# Swapping side chains on a nanobody against a single-stranded DNA-binding protein

The target is a single-stranded DNA-binding protein from Leotiomycetes: MFALRRNIPSTLSRNFSTSARNNTFAKLTLIGRLADKPEITATSQGQEIMKYAVGTSTGRGENQKTSWFRVVSFLPEGPQRDFISSLDKGTLVYVEAEAQMNNYQDADGKNRSSMSAVQQRIDVLQFKKPQDASA

The starting binder is a nanobody: QVKLQESGGGLVQPGGSLRLSCASSVPSRFVAYTGWYRQAPGKQRELVAGITSGGDTSYADSVKGRFTISRDDAKNTVFLQMNSLTTEDTAVYYCNAWVLLNGILGEYWGQGTQVTVSS

Folding the sequences together gives this model.
Amino acid sequence: MFALRRNIPSTLSRNFSTSARNNTFAKLTLIGRLADKPEITATSQGQEIMKYAVGTSTGRGENQKTSWFRVVSFLPEGPQRDFISSLDKGTLVYVEAEAQMNNYQDADGKNRSSMSAVQQRIDVLQFKKPQDASA
Amino acid sequence: QVKLQESGGGLVQPGGSLRLSCASSVPSRFVAYTGWYRQAPGKQRELVAGITSGGDTSYADSVKGRFTISRDDAKNTVFLQMNSLTTEDTAVYYCNAWVLLNGILGEYWGQGTQVTVSS
Repeated sequence: MFALRRNIPSTLSRNFSTSARNNTFAKLTLIGRLADKPEITATSQGQEIMKYAVGTSTGRGENQKTSWFRVVSFLPEGPQRDFISSLDKGTLVYVEAEAQMNNYQDADGKNRSSMSAVQQRIDVLQFKKPQDASA
Repeated sequence: QVKLQESGGGLVQPGGSLRLSCASSVPSRFVAYTGWYRQAPGKQRELVAGITSGGDTSYADSVKGRFTISRDDAKNTVFLQMNSLTTEDTAVYYCNAWVLLNGILGEYWGQGTQVTVSS
């Protein structure tokens, strides 16, 4: 078998092994647009959680499809959370999140899956310009 | 099943220090948020300090500058360093965590550890 399954050189692998814990995980990286203004809600203990959705699009014209990724953020009260929660629908963002799948049956008994994502990082790439900036 | 184990509580004189630990039964990467809460007798439980998996921290005004929250991901443990303790800090301290498991974000609590500051 030619080099179809070439491993990382042992020197590079040795360097990774000094930092690795042999745990499995899934990380989600997104560039997309906010579906709506991020929403802050409170838990029963008064802790605030920010929720938003990021849309990514593929295809063109009538074949365009948008994937929606719901993200939960535990950013604490402060300037960064204030900034993020003020973002308008359509703002272009970069997001990193820890992701896992939730498997369930819908009301018809059909097996379904959804992704849960918890924010690690968010950056604004492009603001949505106000259409009619009037104050 | 997620389990949180607090340790490090005890009796200390005013001006002293304690370090609380909250060890998680799951890897820290799945712990989205850890908060330390406290409840004094006859009082409501209050948030003291919190830390996100991204490293963002927050503190109640009453503890800013005296308490420091930190994570050690290699040990799956969150610490609360408490310095310059006063009798007003006497309470049961609870570890709270939001953990993503099996695609579900759930809230978990430890059983609490007593901190008593008395002269």

The site spans target strands carrying Gln47, Val72, Glu98, Gln100, Val118 and Gln120, along with loops carrying Phe25 and Phe74 through Glu77. The nanobody meets it mainly through its three binding loops, CDR1, CDR2 and CDR3. Numbering is sequential along each chain and follows no antibody scheme.

Every round makes its swaps in the binder, starting from the best design so far. All structures and outcomes here are computed predictions, not laboratory measurements.

## Round 1: Ile104 to Glu

What happens when a hydrophobic CDR3 residue becomes acidic?

Prediction: Predicted binding is improved, and Glu104 is carried forward. Both side chains rest against target Asn102. A carboxylate plausibly suits that polar amide better than a hydrocarbon does.

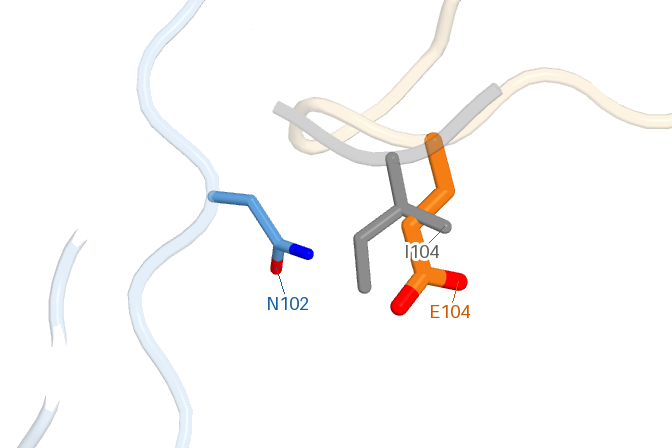
Ile104 to Glu beside target Asn102, with the old side chain gray, the new one orange and the target blue. These views use one predicted model apiece and draw its polar contacts as dashes; some don't hold up in repeat predictions, and the text doesn't count them.

## Round 2: Ser53 to Asn and Leu101 to Gln

How does the design respond to new amides in CDR2 and CDR3?

Prediction: The modelled interaction gets stronger, so both swaps stay. Ser53 only grazes target Gln119 and Gln120 at this stage, whereas the longer Asn53 settles against Gln120. Binder position 101 remains at the fringe of target Gln100. The closer fit of Asn53 may help, but neither swap is tested alone.

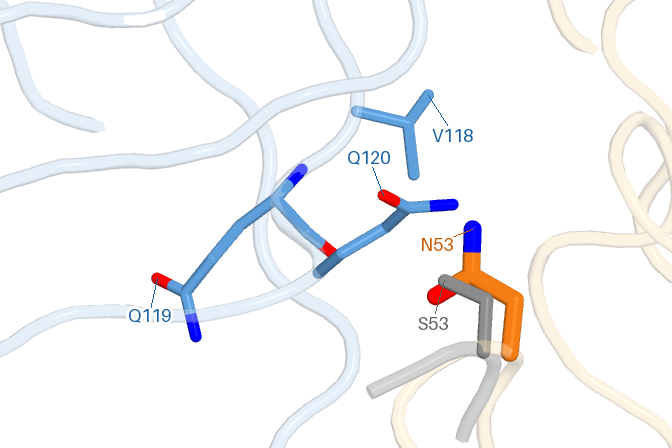
Ser53 to Asn, with target Val118, Gln119 and Gln120.

## Round 3: Thr52 to Leu and Leu100 to His

What follows from a larger hydrophobic residue in CDR2 and a polar ring in CDR3?

Prediction: Predicted binding is sharply reduced, and the pair is dropped. Thr52 had rested on target Phe74, while Leu100 lay against target Glu98, Gln100 and Val118. The variant cannot be placed reliably. Crowding or lost hydrophobic contact could be responsible.

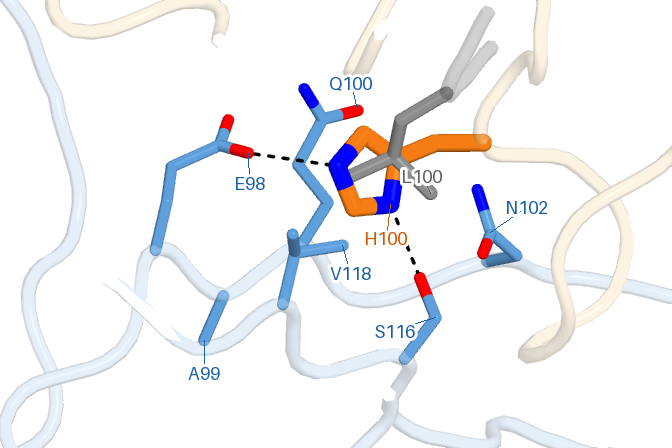
Leu100 to His, with target Glu98, Gln100 and Val118.

## Round 4: Asn102 to Asp

Does it matter if this CDR3 amide becomes a similarly shaped acid?

Prediction: The modelled interaction gets much weaker, so the binder keeps Asn102. The backbone hydrogen bond to target Gln100 survives, but the nanobody shifts position. That bond cannot explain the loss; negative charge may be unwelcome here.

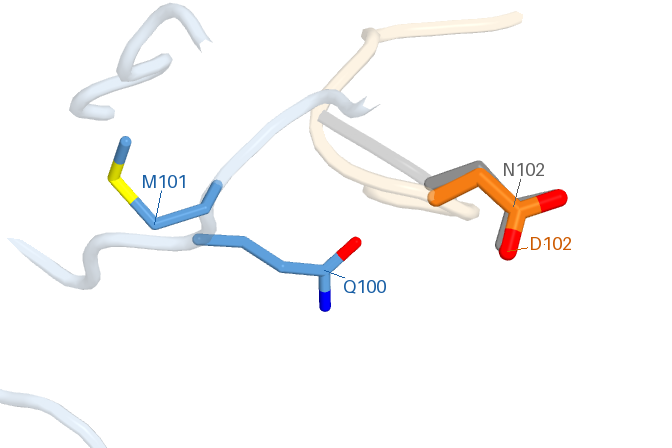
Binder Asn102 to Asp, with target Gln100 and Met101.

## Round 5: Phe30 to Tyr

What does adding a hydroxyl to this CDR1 ring do?

Prediction: Predicted binding is greatly reduced, and Phe30 stays. Phenylalanine contacts target Phe25 and Glu98. Tyrosine keeps the Phe25 contact and hydrogen bonds to the backbone of target Thr24, but loses Glu98. The new bond apparently fails to repay the cost of accommodating the hydroxyl.

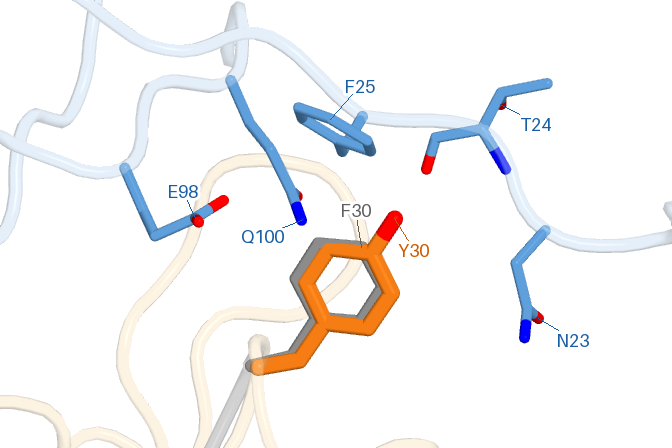
Phe30 to Tyr, with target Thr24, Phe25 and Glu98.

## Round 6: Gly103 to Ser and Leu105 to Ile

How does CDR3 take a small added side chain and a relocated branch?

Prediction: The modelled interaction gets far weaker, and neither swap is kept. Gly103 had made backbone hydrogen bonds to target Gln100 and Ser116, and Leu105 had covered target Val72, Phe74 and Val118. No dependable arrangement emerges. Glycine allows backbone shapes that serine resists, which may matter, though the swaps are not separated.

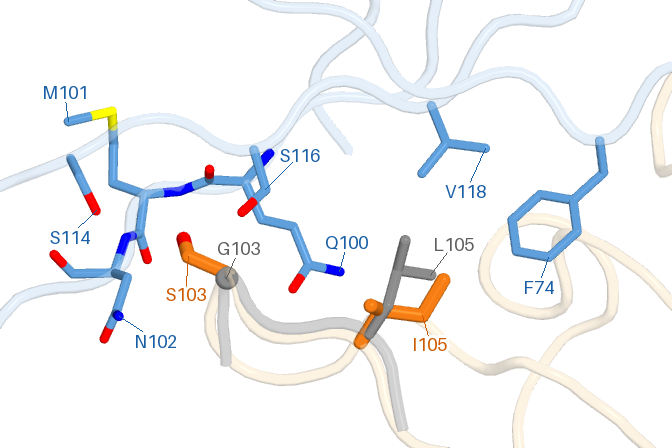
Gly103 to Ser and Leu105 to Ile, overlaid on the earlier pose, with target Phe74, Gln100, Ser116 and Val118.

## Round 7: Thr57 to Tyr

What comes of placing a large aromatic residue here in CDR2?

Prediction: Predicted binding is essentially unchanged, and Thr57 remains. Either residue only brushes target Pro76, suggesting that this position contributes little to the interface.

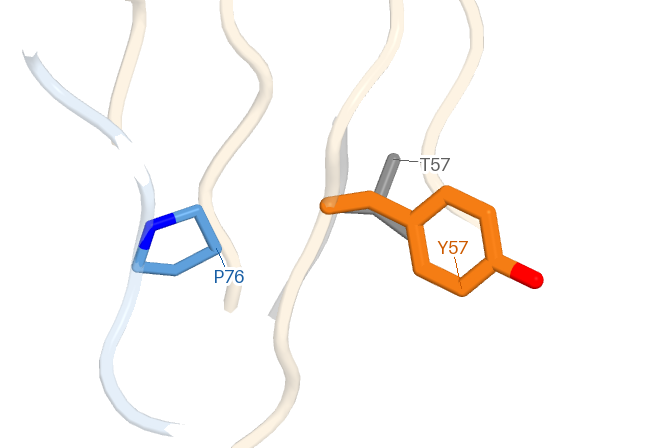
Thr57 to Tyr, with target Pro76.

## Round 8: Leu100 to Ser

What if this CDR3 leucine becomes small and polar?

Prediction: Predicted binding is steeply reduced, so Leu100 is retained. Leucine had contacted target Glu98, Gln100 and Val118, with its backbone bonded to Gln100. With serine, the binder's placement is uncertain. Leucine's nonpolar bulk probably helps seat the loop against the strands.

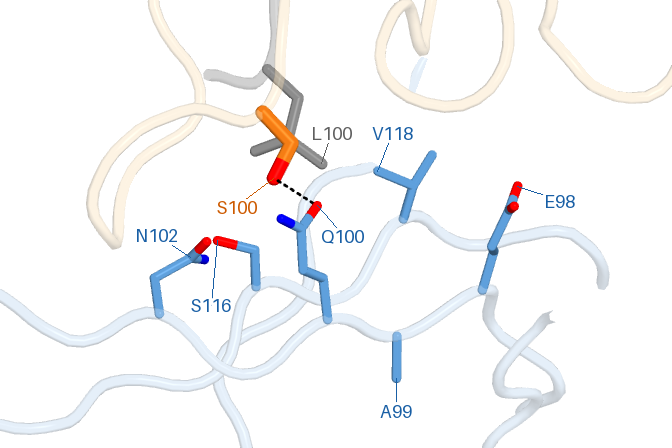
Leu100 to Ser, with target Glu98, Gln100 and Val118.

## Round 9: Asn53 to Asp and Gly103 to Ser

How does an acid in CDR2 combine with serine in CDR3?

Prediction: The modelled interaction gets much weaker, and both swaps are discarded. Asn53 had leaned on target Gln120, and Gly103 had bonded to target Gln100 and Ser116. The new contacts cannot be read reliably. Ser103 is a suspect shared with round 6, although Asp53 may also contribute.

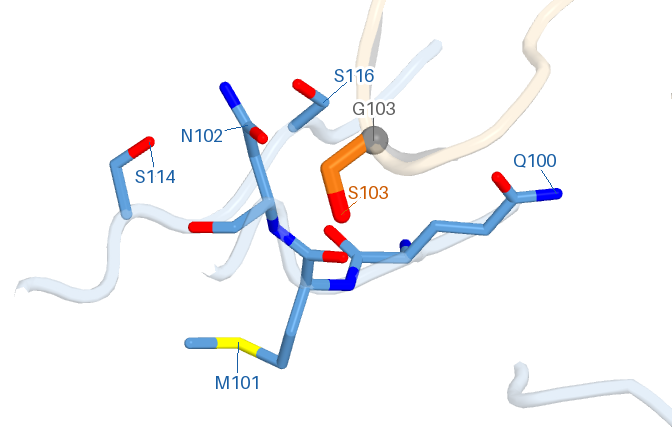
Gly103 to Ser, overlaid on the earlier pose, with target Gln100 and Ser116.

## Round 10: Gly103 to Asp

What happens when this CDR3 glycine alone is replaced?

Prediction: Predicted binding is greatly reduced, and Gly103 stays. The model finds no convincing placement for the variant. This isolated swap suggests that backbone bonding to target Gln100 and Ser116 depends on glycine's small size or flexibility, though the added charge could also hurt.

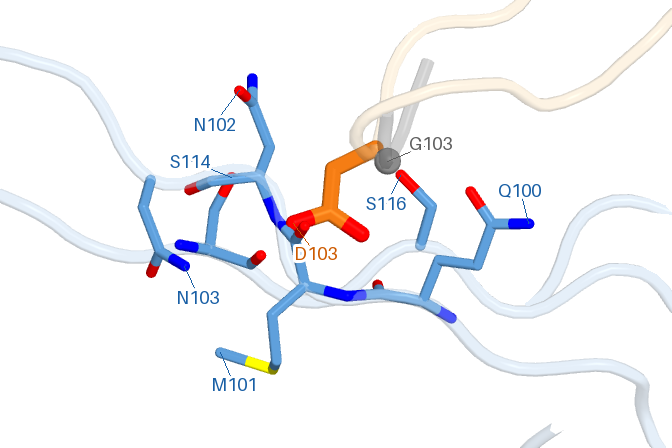
Gly103 to Asp, overlaid on the earlier pose, with target Gln100 and Ser116.

## Round 11: Ser58 to Glu and Glu104 to Leu

What results from adding an acid to CDR2 while removing one from CDR3?

Prediction: The modelled interaction gets far weaker, and the pair is set aside. Ser58 had touched target Pro76, and Glu104 by now hydrogen bonds to target Asn102. The variant's position is unresolved. Leucine's side chain cannot make that bond, and Glu58 might repel target Glu77, so either could be at fault.

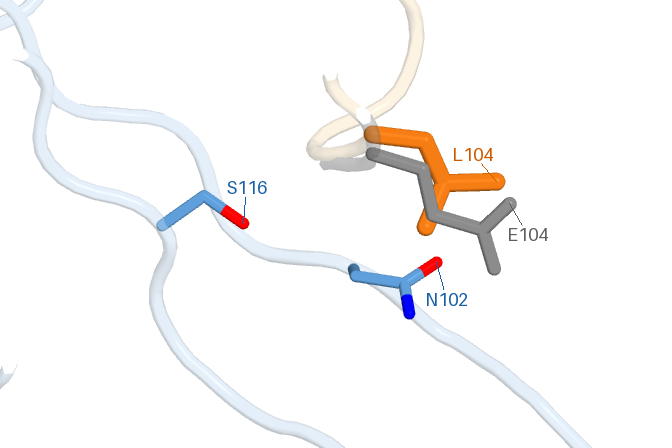
Glu104 to Leu, with target Asn102 and Ser116.

## Round 12: Asn102 to His and Leu105 to Gln

How do an imidazole ring and a new amide affect CDR3?

Prediction: Predicted binding is sharply reduced, so neither is adopted. Without a trustworthy pose, the fate of the backbone bond from binder position 102 to target Gln100 is unknown. Polar glutamine seems a poor substitute for leucine against target Val72, Phe74 and Val118, but histidine may share the blame.

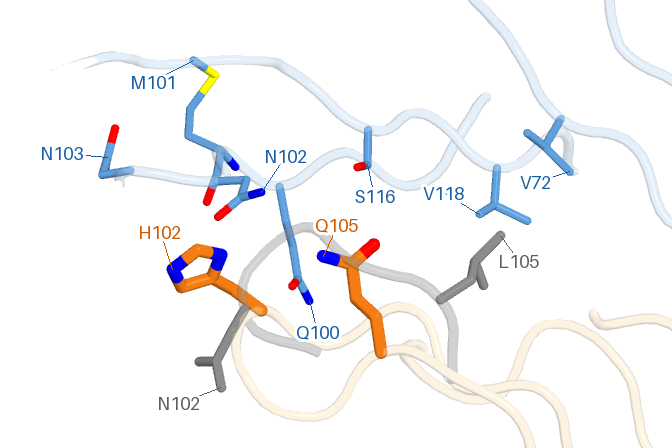
Binder Asn102 to His and Leu105 to Gln, overlaid on the earlier pose, with target Val72, Gln100 and Val118.

## Round 13: Asn102 to Gly

What does removing this CDR3 side chain do?

Prediction: Predicted binding is about unchanged, and the binder keeps Asn102. Glycine preserves the backbone bond to target Gln100, although binder Phe30 loses contact with target Glu98. The amide appears dispensable, so round 4 more likely reflects what aspartate adds than what it removes.

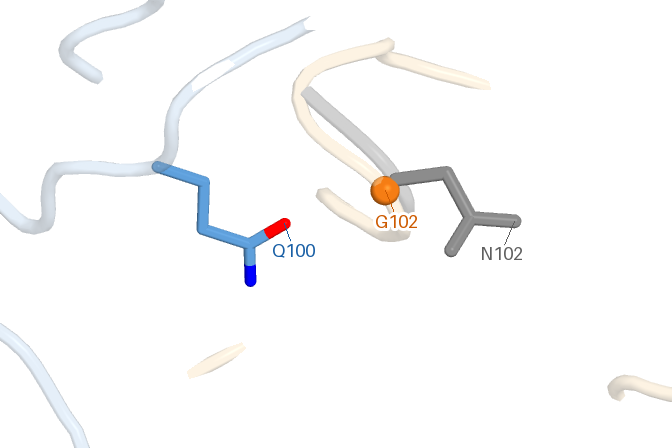
Binder Asn102 to Gly, with target Gln100.

## Round 14: Arg29 to His and Leu105 to Ile

What follows when CDR1 trades arginine for histidine and CDR3 takes a leucine isomer?

Prediction: The modelled interaction gets much weaker, and both swaps are dropped. His29 still meets target Phe25 but lacks arginine's salt bridge to target Glu98. Ile105 retains target Val72, Phe74 and Val118. Elsewhere, binder Phe30 parts from Glu98, and binder Leu100 gains contact with target Ala99. Losing hold of Glu98 is a plausible cause, though isoleucine is not cleared.

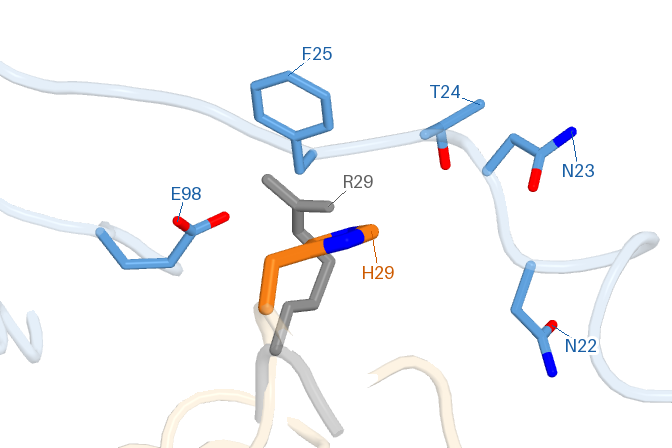
Arg29 to His, with target Phe25 and Glu98.

## Round 15: Arg29 to Ser

How does a short, neutral residue fare at this CDR1 position?

Prediction: Predicted binding is greatly reduced, so Arg29 remains. The variant has no reliable docking arrangement. Serine offers neither the long surface that arginine lays on target Phe25 nor a charge to pair with target Glu98, and both may matter.

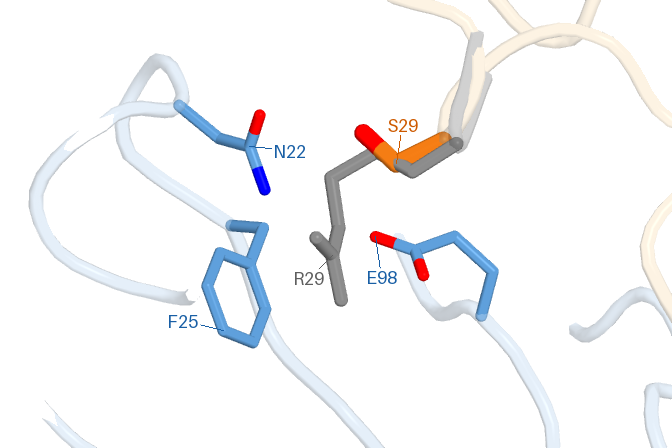
Arg29 to Ser, overlaid on the earlier pose, with target Phe25 and Glu98.

## Round 16: Arg29 to Tyr and Leu100 to Pro

What is the effect of an aromatic ring in CDR1 together with proline in CDR3?

Prediction: The modelled interaction gets far weaker, and the pair is rejected. The pose is too uncertain to interpret, but chemistry suggests a cost for each swap. Tyrosine cannot form the salt bridge to target Glu98, and proline may disturb the backbone bonding to target Gln100.

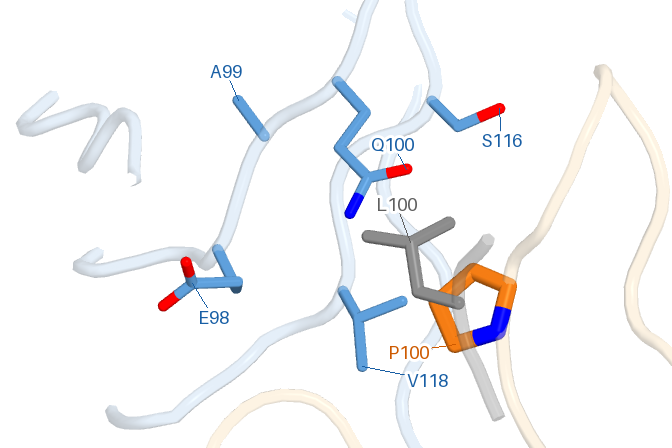
Leu100 to Pro, overlaid on the earlier pose, with target Glu98, Gln100 and Val118.

## Round 17: Tyr33 to Trp and Ser58 to Arg

What comes of a broader ring in CDR1 and a positive charge in CDR2?

Prediction: Predicted binding is improved, and both swaps join the best design so far. Trp33 keeps tyrosine's contacts with target Gln47 and Phe74, adds a hydrogen bond to Gln47 and reaches target Pro76. Arg58 keeps serine's contact with Pro76 and forms a salt bridge with target Glu77. These gains seem to outweigh binder Ala32 losing touch with target Val118, though neither swap can claim sole credit.

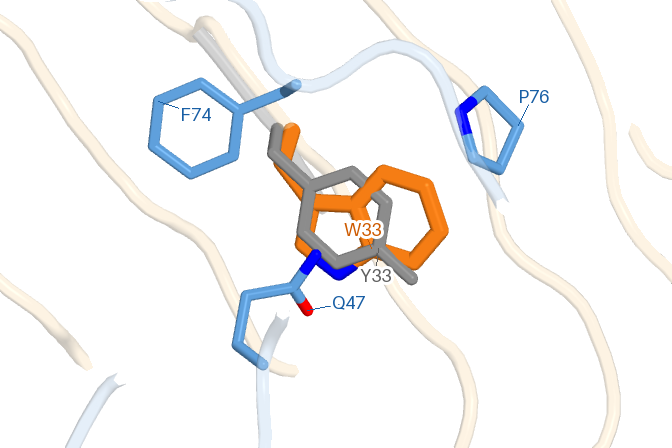
Tyr33 to Trp, with target Gln47, Phe74 and Pro76.

## Round 18: Thr52 to Val and Asn53 to Arg

How does CDR2 respond to losing a hydroxyl and gaining a long, basic side chain?

Prediction: The modelled interaction gets much weaker, and neither swap is kept. Thr52 had sat against target Phe74, and Asn53 against target Gln120. No clear placement emerges for the variant. Threonine's hydroxyl may matter, or arginine may crowd the site.

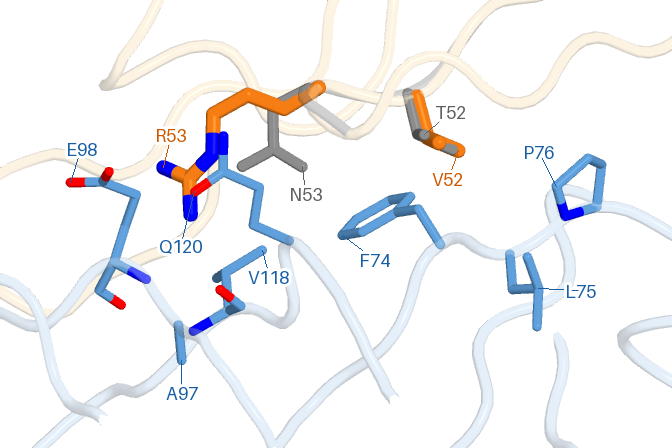
Thr52 to Val and Asn53 to Arg, overlaid on the earlier pose, with target Phe74 and Gln120.

## The final design

The best design overall carries Tyr33 to Trp, Ser53 to Asn, Ser58 to Arg, Leu101 to Gln and Ile104 to Glu. Its predicted binding is greatly improved over the start, and its interface is modelled with confidence.

Its sequence is: QVKLQESGGGLVQPGGSLRLSCASSVPSRFVAWTGWYRQAPGKQRELVAGITNGGDTRYADSVKGRFTISRDDAKNTVFLQMNSLTTEDTAVYYCNAWVLQNGELGEYWGQGTQVTVSS

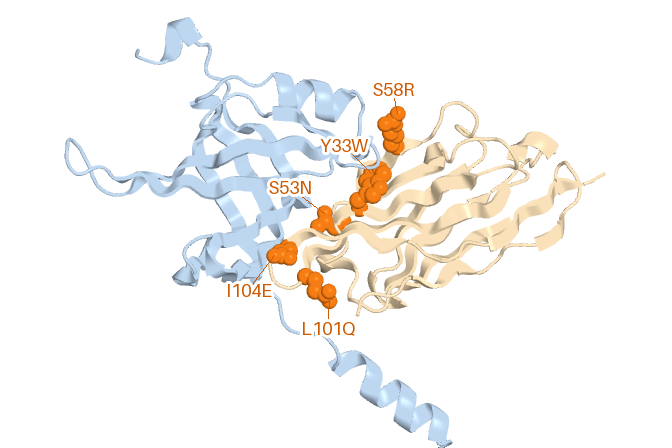
The final complex, with the target pale blue, the binder pale orange and side chains that differ from the start as orange spheres.

## What this target wants from a binder

The predictions favor a CDR3 whose backbone bonds to target Gln100 and Ser116, with glycine at binder position 103. Around it, they favor hydrophobic Leu100 and Leu105 against target Val118, and polar Glu104 beside target Asn102.

In CDR1, they favor long, positive Arg29 by target Phe25 and Glu98, with an unhydroxylated ring at position 30. Binder Ala32, Trp33, Thr52, Trp98 and Leu105 surround target Phe74. Aromatic Trp33 and basic Arg58 are favored as a pair, reaching target Gln47 and Glu77 respectively. The amide of Asn53, introduced together with Gln101, meets target Gln120.

The clearest things to avoid in the binder are aspartate at 102 or 103, serine at 29 or 100, and tyrosine at 30, since each alone greatly reduces predicted binding.